# Mutating an antibody Fv against an anaerobic benzoate catabolism regulator

The starting design was an antibody Fv set against the anaerobic benzoate catabolism transcriptional regulator from Bacillota. All structures and binding outcomes here came from computation, not from experiment.

Target sequence: MENNLDNSMILTLFGEQVKNFRTKQYLTQAELAEKSHLHRNSIVLIENGKQNPTLTLMYKLSFALNVKMKDLVDDL

Starting Fv, with each chain numbered sequentially: VH: QVQLVQSGAEVKKPGSSVKVSCKASGGTLSDFILSWVRQAPGQGLEWMGGINPIYGTTNYAQKFQGRVTITADESTSTAYMELSSLRSEDTAVYYCARSNKYFRSLRALPVWGQGTMVTVSS VL: QSVLTQPPSVSGAPGQRVTISCTGGNSNTGRITRKHWYQQLPGAAPKLLIYGSSFRHSGVPDRFSGSQSGTSASLAITGLQADDEADYYCQSYDKSLKETFFGGGTQLTVL

In silico complex, binder last:
């Protein structure tokens, strides 16, 4: 049986990539939140796949991490 | 739900070519990346190449570049793999396999054909 | 380099937990290179178990699990059963080469 589209998988893959780039740049979640002008709790939820980011939030994260938006959605 | 049904076993002489078919039943090939993977007796899985059937774009493993041709016929929902200049080392089971509909960029292979045994002997 | 390295064999007793490692498939872009896992029973086509590092394919029991850290991935099988005796392959995709790579396979023996 083929897998159905699962929103939680979309969010998990995105969040793991955010965490990957954050940790490779030696940033804490608090530091990333400051750079992206977001609450720290939002970073925690996004990295754990528990919050659906808006397009503008994705852009802020990509800028703060100095990567392209496509890098954050590479698995999608 | 798509099933992949492959053509029957073949016995070939060195220097000849083989063309194996892979038909999607219960669906289409569109929306999927289709791959060919072979396995020599007692050996591991070896990716040969793949095709995006909508655009006809192909990619081949470097080892097979120049000897393998992968095509698709959308009207019959059938893909083909042709391997030329056969050698005894090409004796293997040849599988077709396709990607997920969603998350295709991962290139995982959830659906496999039953395999086609190709034996190359003089 | 897109080589995926697996141990050639692992073994375990019924009921035990075993792990199978897969290393390699590095990426110069810094993005995660996801690993996928397949089971191949004797005489059968491979069957997808785990994809995207950790997601179970539909119908796969939860005693199969996957994890990944960097270029190192692991398949864990708990509650080992005789029917788990098979070959296991990891796989990744190299976007720069536009090629799929399989590990060499791991033969699991249930003692």
């Amino acid at each position: 049986m083929e897998n159905n589209l699962d929103n939680s998988m979309i969010l998990t893959l995105f969040g793991e990539q955010v965490k990957n780039f954050r940790t490779k740049q030696y940033l804490t979640q608090a530091e990333l939140a400051e750079k992206s002008h977001l609450h720290r709790n939002s970073i925690v939820l996004i990295e754990n796949g528990k919050q659906n980011p808006t397009l503008t939030l994705m852009y802020k994260l990509s800028f703060a991490l100095n990567v392209k938006m496509k890098d954050l959605v590479d698995d999608l | 739900q798509v099933q992949l049904v492959q053509s029957g076993a073949e016995v070939k002489k060195p220097g000849s070519s083989v063309k194996v078919s892979c038909k999607a039943s219960g669906g289409t090939l569109s929306d999927f990346i289709l791959s060919w993977v072979r396995q020599a007796p007692g050996q591991g899985l070896e990716w040969m190449g793949g095709i995006n059937p909508i655009y006809g774009t192909t990619n081949y493993a470097q080892k097979f570049q120049g000897r393998v041709t992968i095509t698709a016929d959308e009207s019959t929902s059938t893909a083909y793999m042709e391997l030329s200049s056969l050698r005894s080392e090409d004796t293997a089971v040849y599988y077709c396999a396709r990607s997920n509909k969603y998350f295709r960029s991962l290139r995982a292979l959830p659906v496999w054909g039953q395999g086609t045994m190709v034996t190359v002997s003089s | 380099q897109s080589v995926l390295t697996q141990p050639p064999s692992v073994s375990g007793a019924p009921g035990q937990r075993v792990t199978i490692s897969c290393t390699g498939g590095n990426s110069n872009t810094g993005r995660i290179t996801r690993k996928h896992w397949y089971q191949q029973l004797p005489g059968a086509a491979p069957k997808l178990l785990i994809y995207g590092s950790s997601f179970r394919h539909s119908g796969v029991p939860d005693r199969f699990s996957g994890s990944q850290s960097g270029t190192s991935a692991s398949l864990a099988i708990t509650g080992l059963q005789a029917d788990d005796e098979a070959d296991y392959y990891c796989q990744s995709y190299d976007k720069s080469l536009k090629e799929t790579f399989f590990g060499g396979g791991t033969q699991l023996t249930v003692l």

The heavy chain bound through CDR-H3, where F103 lay against target L5, M9, I10, L13 and L76. Light-chain G30 and I32 met the target helix around Q17 and N20, and light-chain F55 covered target M9, T12 and L13. Light-chain R31, R34 and K95 formed salt bridges to the target's acidic E16, D71, D74 and D75. This design was the first lead.

## Light-chain G30L/R34L

With G30L/R34L, the Fv was expected to be a much weaker binder. It could not be placed reliably on the target. G30 had made backbone hydrogen bonds to target N20 and K24, and R34 had paired with target E16 and D75. Crowding at the first site or lost charge at the second could have been responsible.

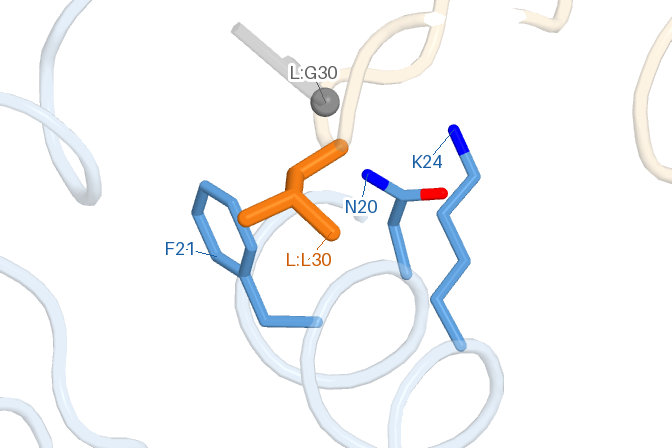
Light-chain G30L by target N20, F21 and K24, with the old side chain gray, the new one orange and target residues blue. Here and below, any dashes link polar atoms that lie close in one sampled model; some don't hold up in repeat predictions, and the text doesn't count them.

## Light-chain G52L

G52L gave a variant expected to be a weaker binder. Leucine rested against target L13, which glycine had only grazed, but heavy-chain Y102 lost target L5 and heavy-chain F103 lost target M9 and I10. The added bulk may have displaced CDR-H3.

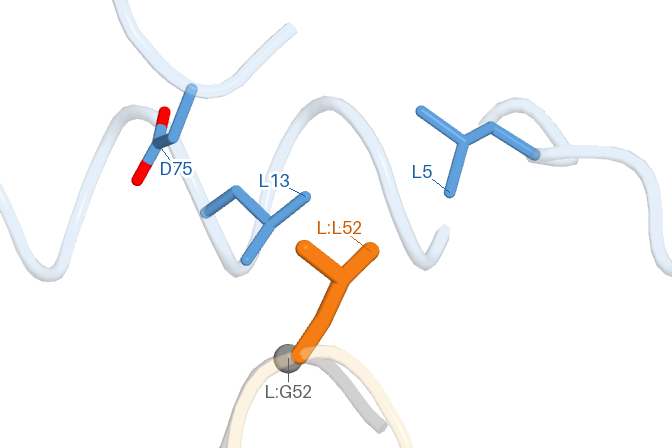
Light-chain G52L with target L5, L13 and D75.

## Heavy-chain F32I/L106Y

The F32I/L106Y variant was expected to bind far more weakly. F32 had only brushed target E2, while L106 had leaned on target D75. Tyrosine may have been too large there, but no dependable complex emerged to show it.

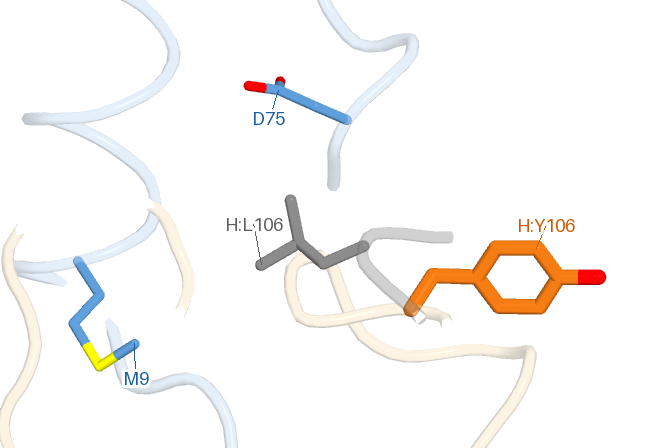
Heavy-chain L106Y with target M9 and D75.

## Heavy-chain F103W/light-chain R34I

F103W/R34I was expected to make a much weaker binder. Tryptophan reached target N4 and D6 but gave up target L13 and L76. Isoleucine touched target L13 and D75 but could not replace arginine's salt bridges. Either change could have been costly.

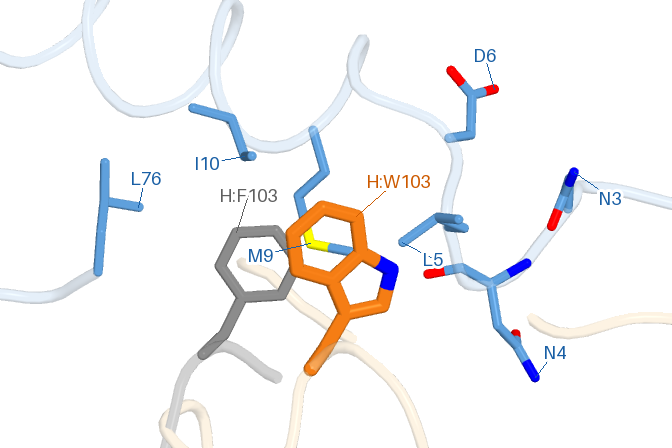
Heavy-chain F103W amid target N4, L5, D6, M9, I10 and L76.

## Heavy-chain R98T/light-chain R34Y

A weaker binder was expected from R98T/R34Y. Threonine lost the salt bridge to target E2. Tyrosine hydrogen-bonded to target E16 and lay against target L13 and D75, but without arginine's charge. Removing positive charges from beside acidic partners probably hurt.

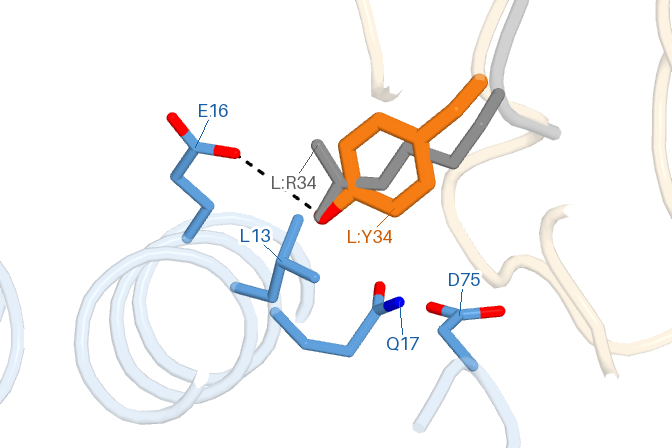
Light-chain R34Y with target L13, E16, Q17 and D75.

## Light-chain R31Q/F55Y

R31Q/F55Y was expected to be a weaker binder than the current lead. Glutamine stayed against target F21 and D74, replacing the salt bridges with a hydrogen bond to target D71. Tyrosine kept target M9 and T12 but lost L13, and light-chain I32 lost its backbone bond to target Q17. The mutations' separate effects were unclear.

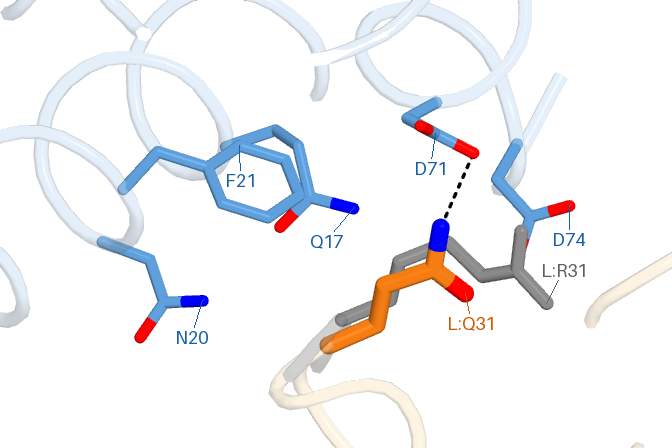
Light-chain R31Q with target Q17, N20, F21, D71 and D74.

## Heavy-chain S99N

S99N was expected to be a stronger binder and became the current lead. Serine had no stable target contact, and asparagine only skimmed target E2. Meanwhile, light-chain R34 gained contact with target L13, including a hydrogen bond to its backbone. The benefit may have been indirect, through the shape of CDR-H3, but the contacts did not establish this.

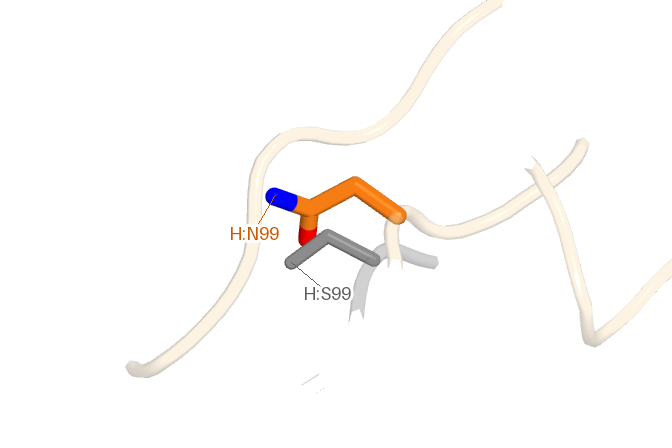
Heavy-chain S99N, with no target residue near enough to draw.

## Heavy-chain F103Y/L106V

Adding F103Y/L106V to the new lead gave what was expected to be a far weaker binder. No trustworthy binding mode was found. A hydroxyl may have suited F103's hydrophobic surroundings poorly, or the shorter valine may have fallen short of target D75.

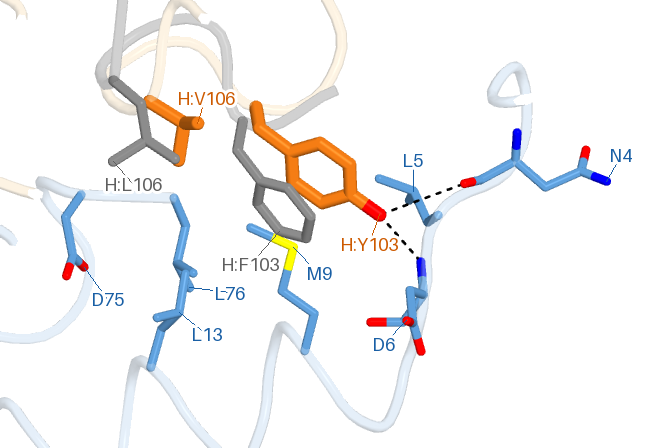
Heavy-chain F103Y/L106V near target L5, M9, L13, D75 and L76.

## Light-chain Y51D

The framework mutation Y51D was expected to yield a weaker binder. In the current lead, tyrosine hydrogen-bonded to target N3 and lay against N3 and M9. Aspartate kept only the hydrogen bond, and light-chain S58 lost its backbone bond to target N3. The ring's surface therefore seemed to matter, beyond its hydroxyl.

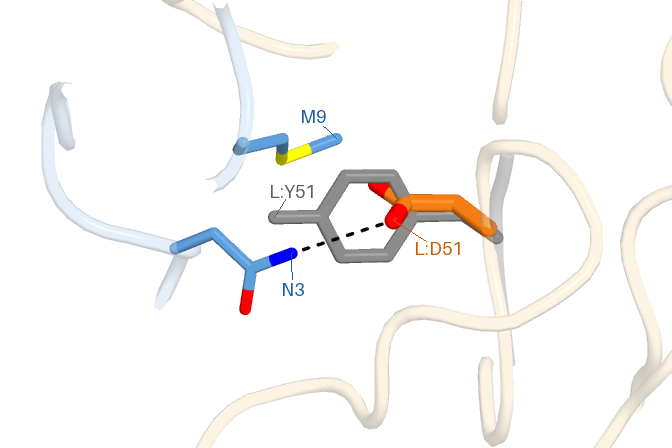
Light-chain Y51D with target N3 and M9.

## Light-chain I32H/K95D

For I32H/K95D, the expectation was a much weaker binder. Isoleucine had fitted against target E16, Q17 and N20, whereas histidine scarcely reached N20, and neighboring light-chain G30 lost its backbone bonds. K95D turned a salt bridge with target D74 into a meeting of negative charges. Both changes plausibly contributed.

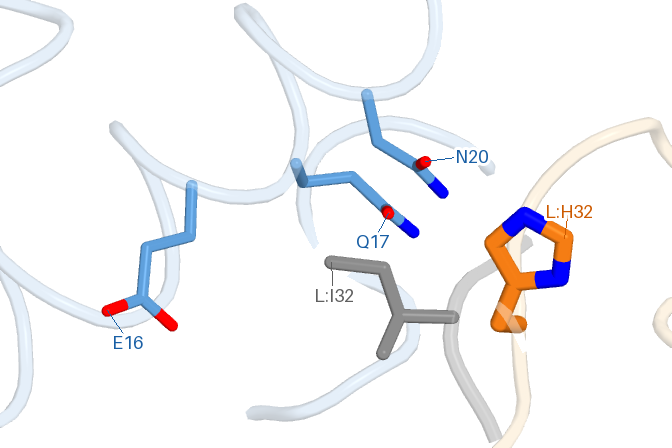
Light-chain I32H with target E16, Q17 and N20.

## Light-chain R31L/S58N

The R31L/S58N variant was expected to be a stronger binder, and it took over as the current lead. Leucine kept arginine's contacts with target F21, D71 and D74, shedding both the salt bridges and an unfavorable approach to the positive target K70. Asparagine retained serine's backbone bond to target N3, nestled against that residue and added a hydrogen bond to the backbone of target M1. Either mutation could have driven the gain, but the salt bridges at position 31 were dispensable in this pairing.

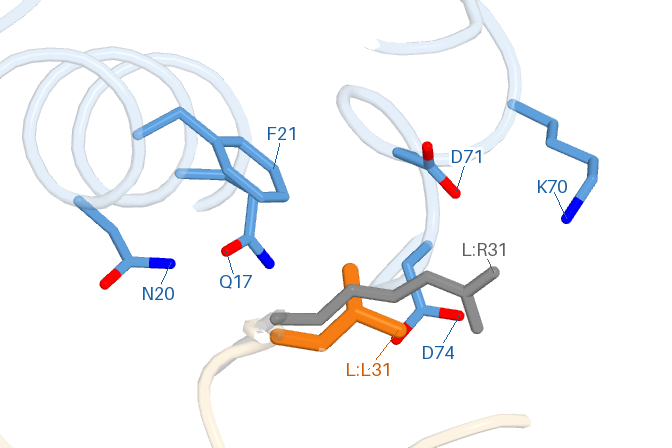
Light-chain R31L near target F21, K70, D71 and D74.

## Light-chain R34K

R34K, made on that lead, was expected to be a far weaker binder. Lysine preserved the salt bridges to target E16 and D75, but lost arginine's close fit against them and its hydrogen bond to the backbone of target L13. Light-chain I32 and Y51 also lost contacts. Charge alone was apparently insufficient, and arginine's longer reach and flat, hydrogen-bonding tip probably mattered too.

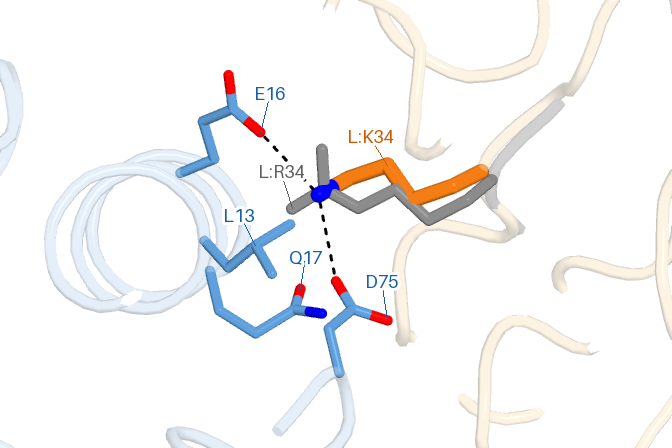
Light-chain R34K with target L13, E16, Q17 and D75.

## Heavy-chain F103K/P110F

A much weaker binder was also expected with F103K/P110F. Lysine held on to target L5 and M9 but lost I10, L13 and L76, as might happen when a flexible, charged chain replaces a ring on a hydrophobic patch. P110F removed proline's contact with target E2, so the cost may have been shared.

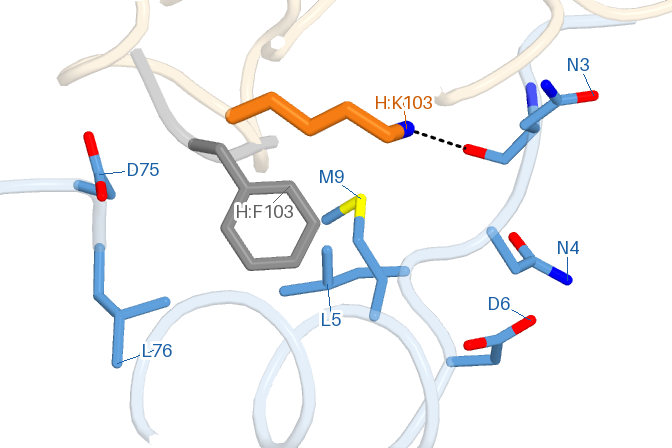
Heavy-chain F103K near target L5, D6, M9, D75 and L76.

## Heavy-chain F103W/light-chain K95E

F103W/K95E was expected to be a far weaker binder than the current lead. This time tryptophan kept most of the hydrophobic patch and hydrogen-bonded to the backbone of target N4, though it again lost target L76. Glutamate forfeited lysine's salt bridge to target D74. The charge reversal was a plausible cause, but it was not isolated.

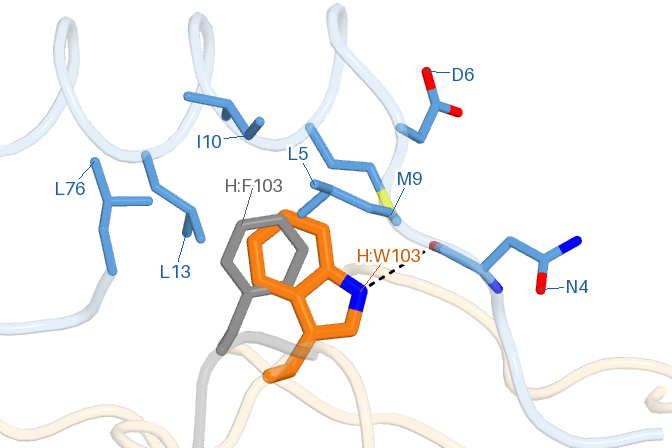
Heavy-chain F103W with target N4, L5, M9, I10, L13 and L76.

## Light-chain I32L/F55Y

I32L/F55Y produced a variant expected to be a weaker binder. Leucine kept the backbone bond to target Q17 and the contact with N20, but no longer fitted against E16 and Q17. Tyrosine once more lost target L13. Even these conservative swaps seemed to loosen the fit along the helix.

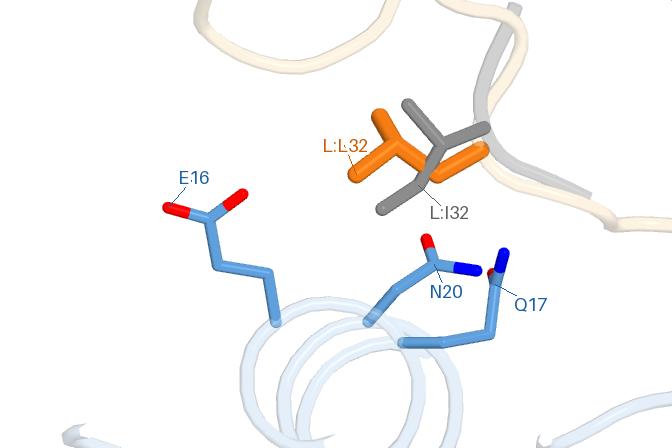
Light-chain I32L with target E16, Q17 and N20.

## The final design

The best design carried heavy-chain S99N and light-chain R31L/S58N. It had a confidently modelled interface and was expected to be a much stronger binder than the start.

Final Fv: VH: QVQLVQSGAEVKKPGSSVKVSCKASGGTLSDFILSWVRQAPGQGLEWMGGINPIYGTTNYAQKFQGRVTITADESTSTAYMELSSLRSEDTAVYYCARNNKYFRSLRALPVWGQGTMVTVSS VL: QSVLTQPPSVSGAPGQRVTISCTGGNSNTGLITRKHWYQQLPGAAPKLLIYGSSFRHNGVPDRFSGSQSGTSASLAITGLQADDEADYYCQSYDKSLKETFFGGGTQLTVL

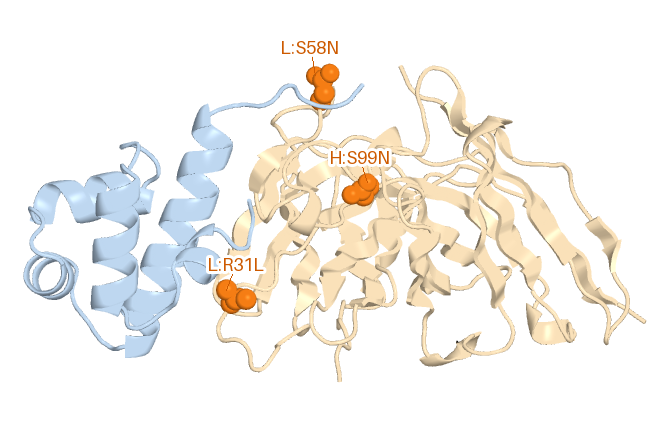
The final complex, with the target pale blue, the Fv pale orange and side chains that differ from the start as orange spheres.

## What the predictions favored

The predictions favored hydrophobic cover for target L5, M9, I10, L13 and L76, supplied by heavy-chain F103 with light-chain Y51 and F55 alongside. Every replacement of F103 was expected to weaken binding, though each came with a second mutation.

Target E16 and D75 called specifically for arginine at light-chain 34. Positive partners also seemed to suit target E2 and D74, at heavy-chain 98 and light-chain 95. Light-chain 31, beside target F21 and K70, needed no charge when leucine there accompanied light-chain N58, which engaged the target's N-terminus. Asparagine was preferred to serine at heavy-chain 99, and the best design kept light-chain G30 and I32 along the helix and heavy-chain L106 against target D75.

The changes to avoid were added bulk at light-chain 52, loss of the ring at light-chain 51, any tested substitute for light-chain R34 and, with less certainty, an acidic side chain facing target D74.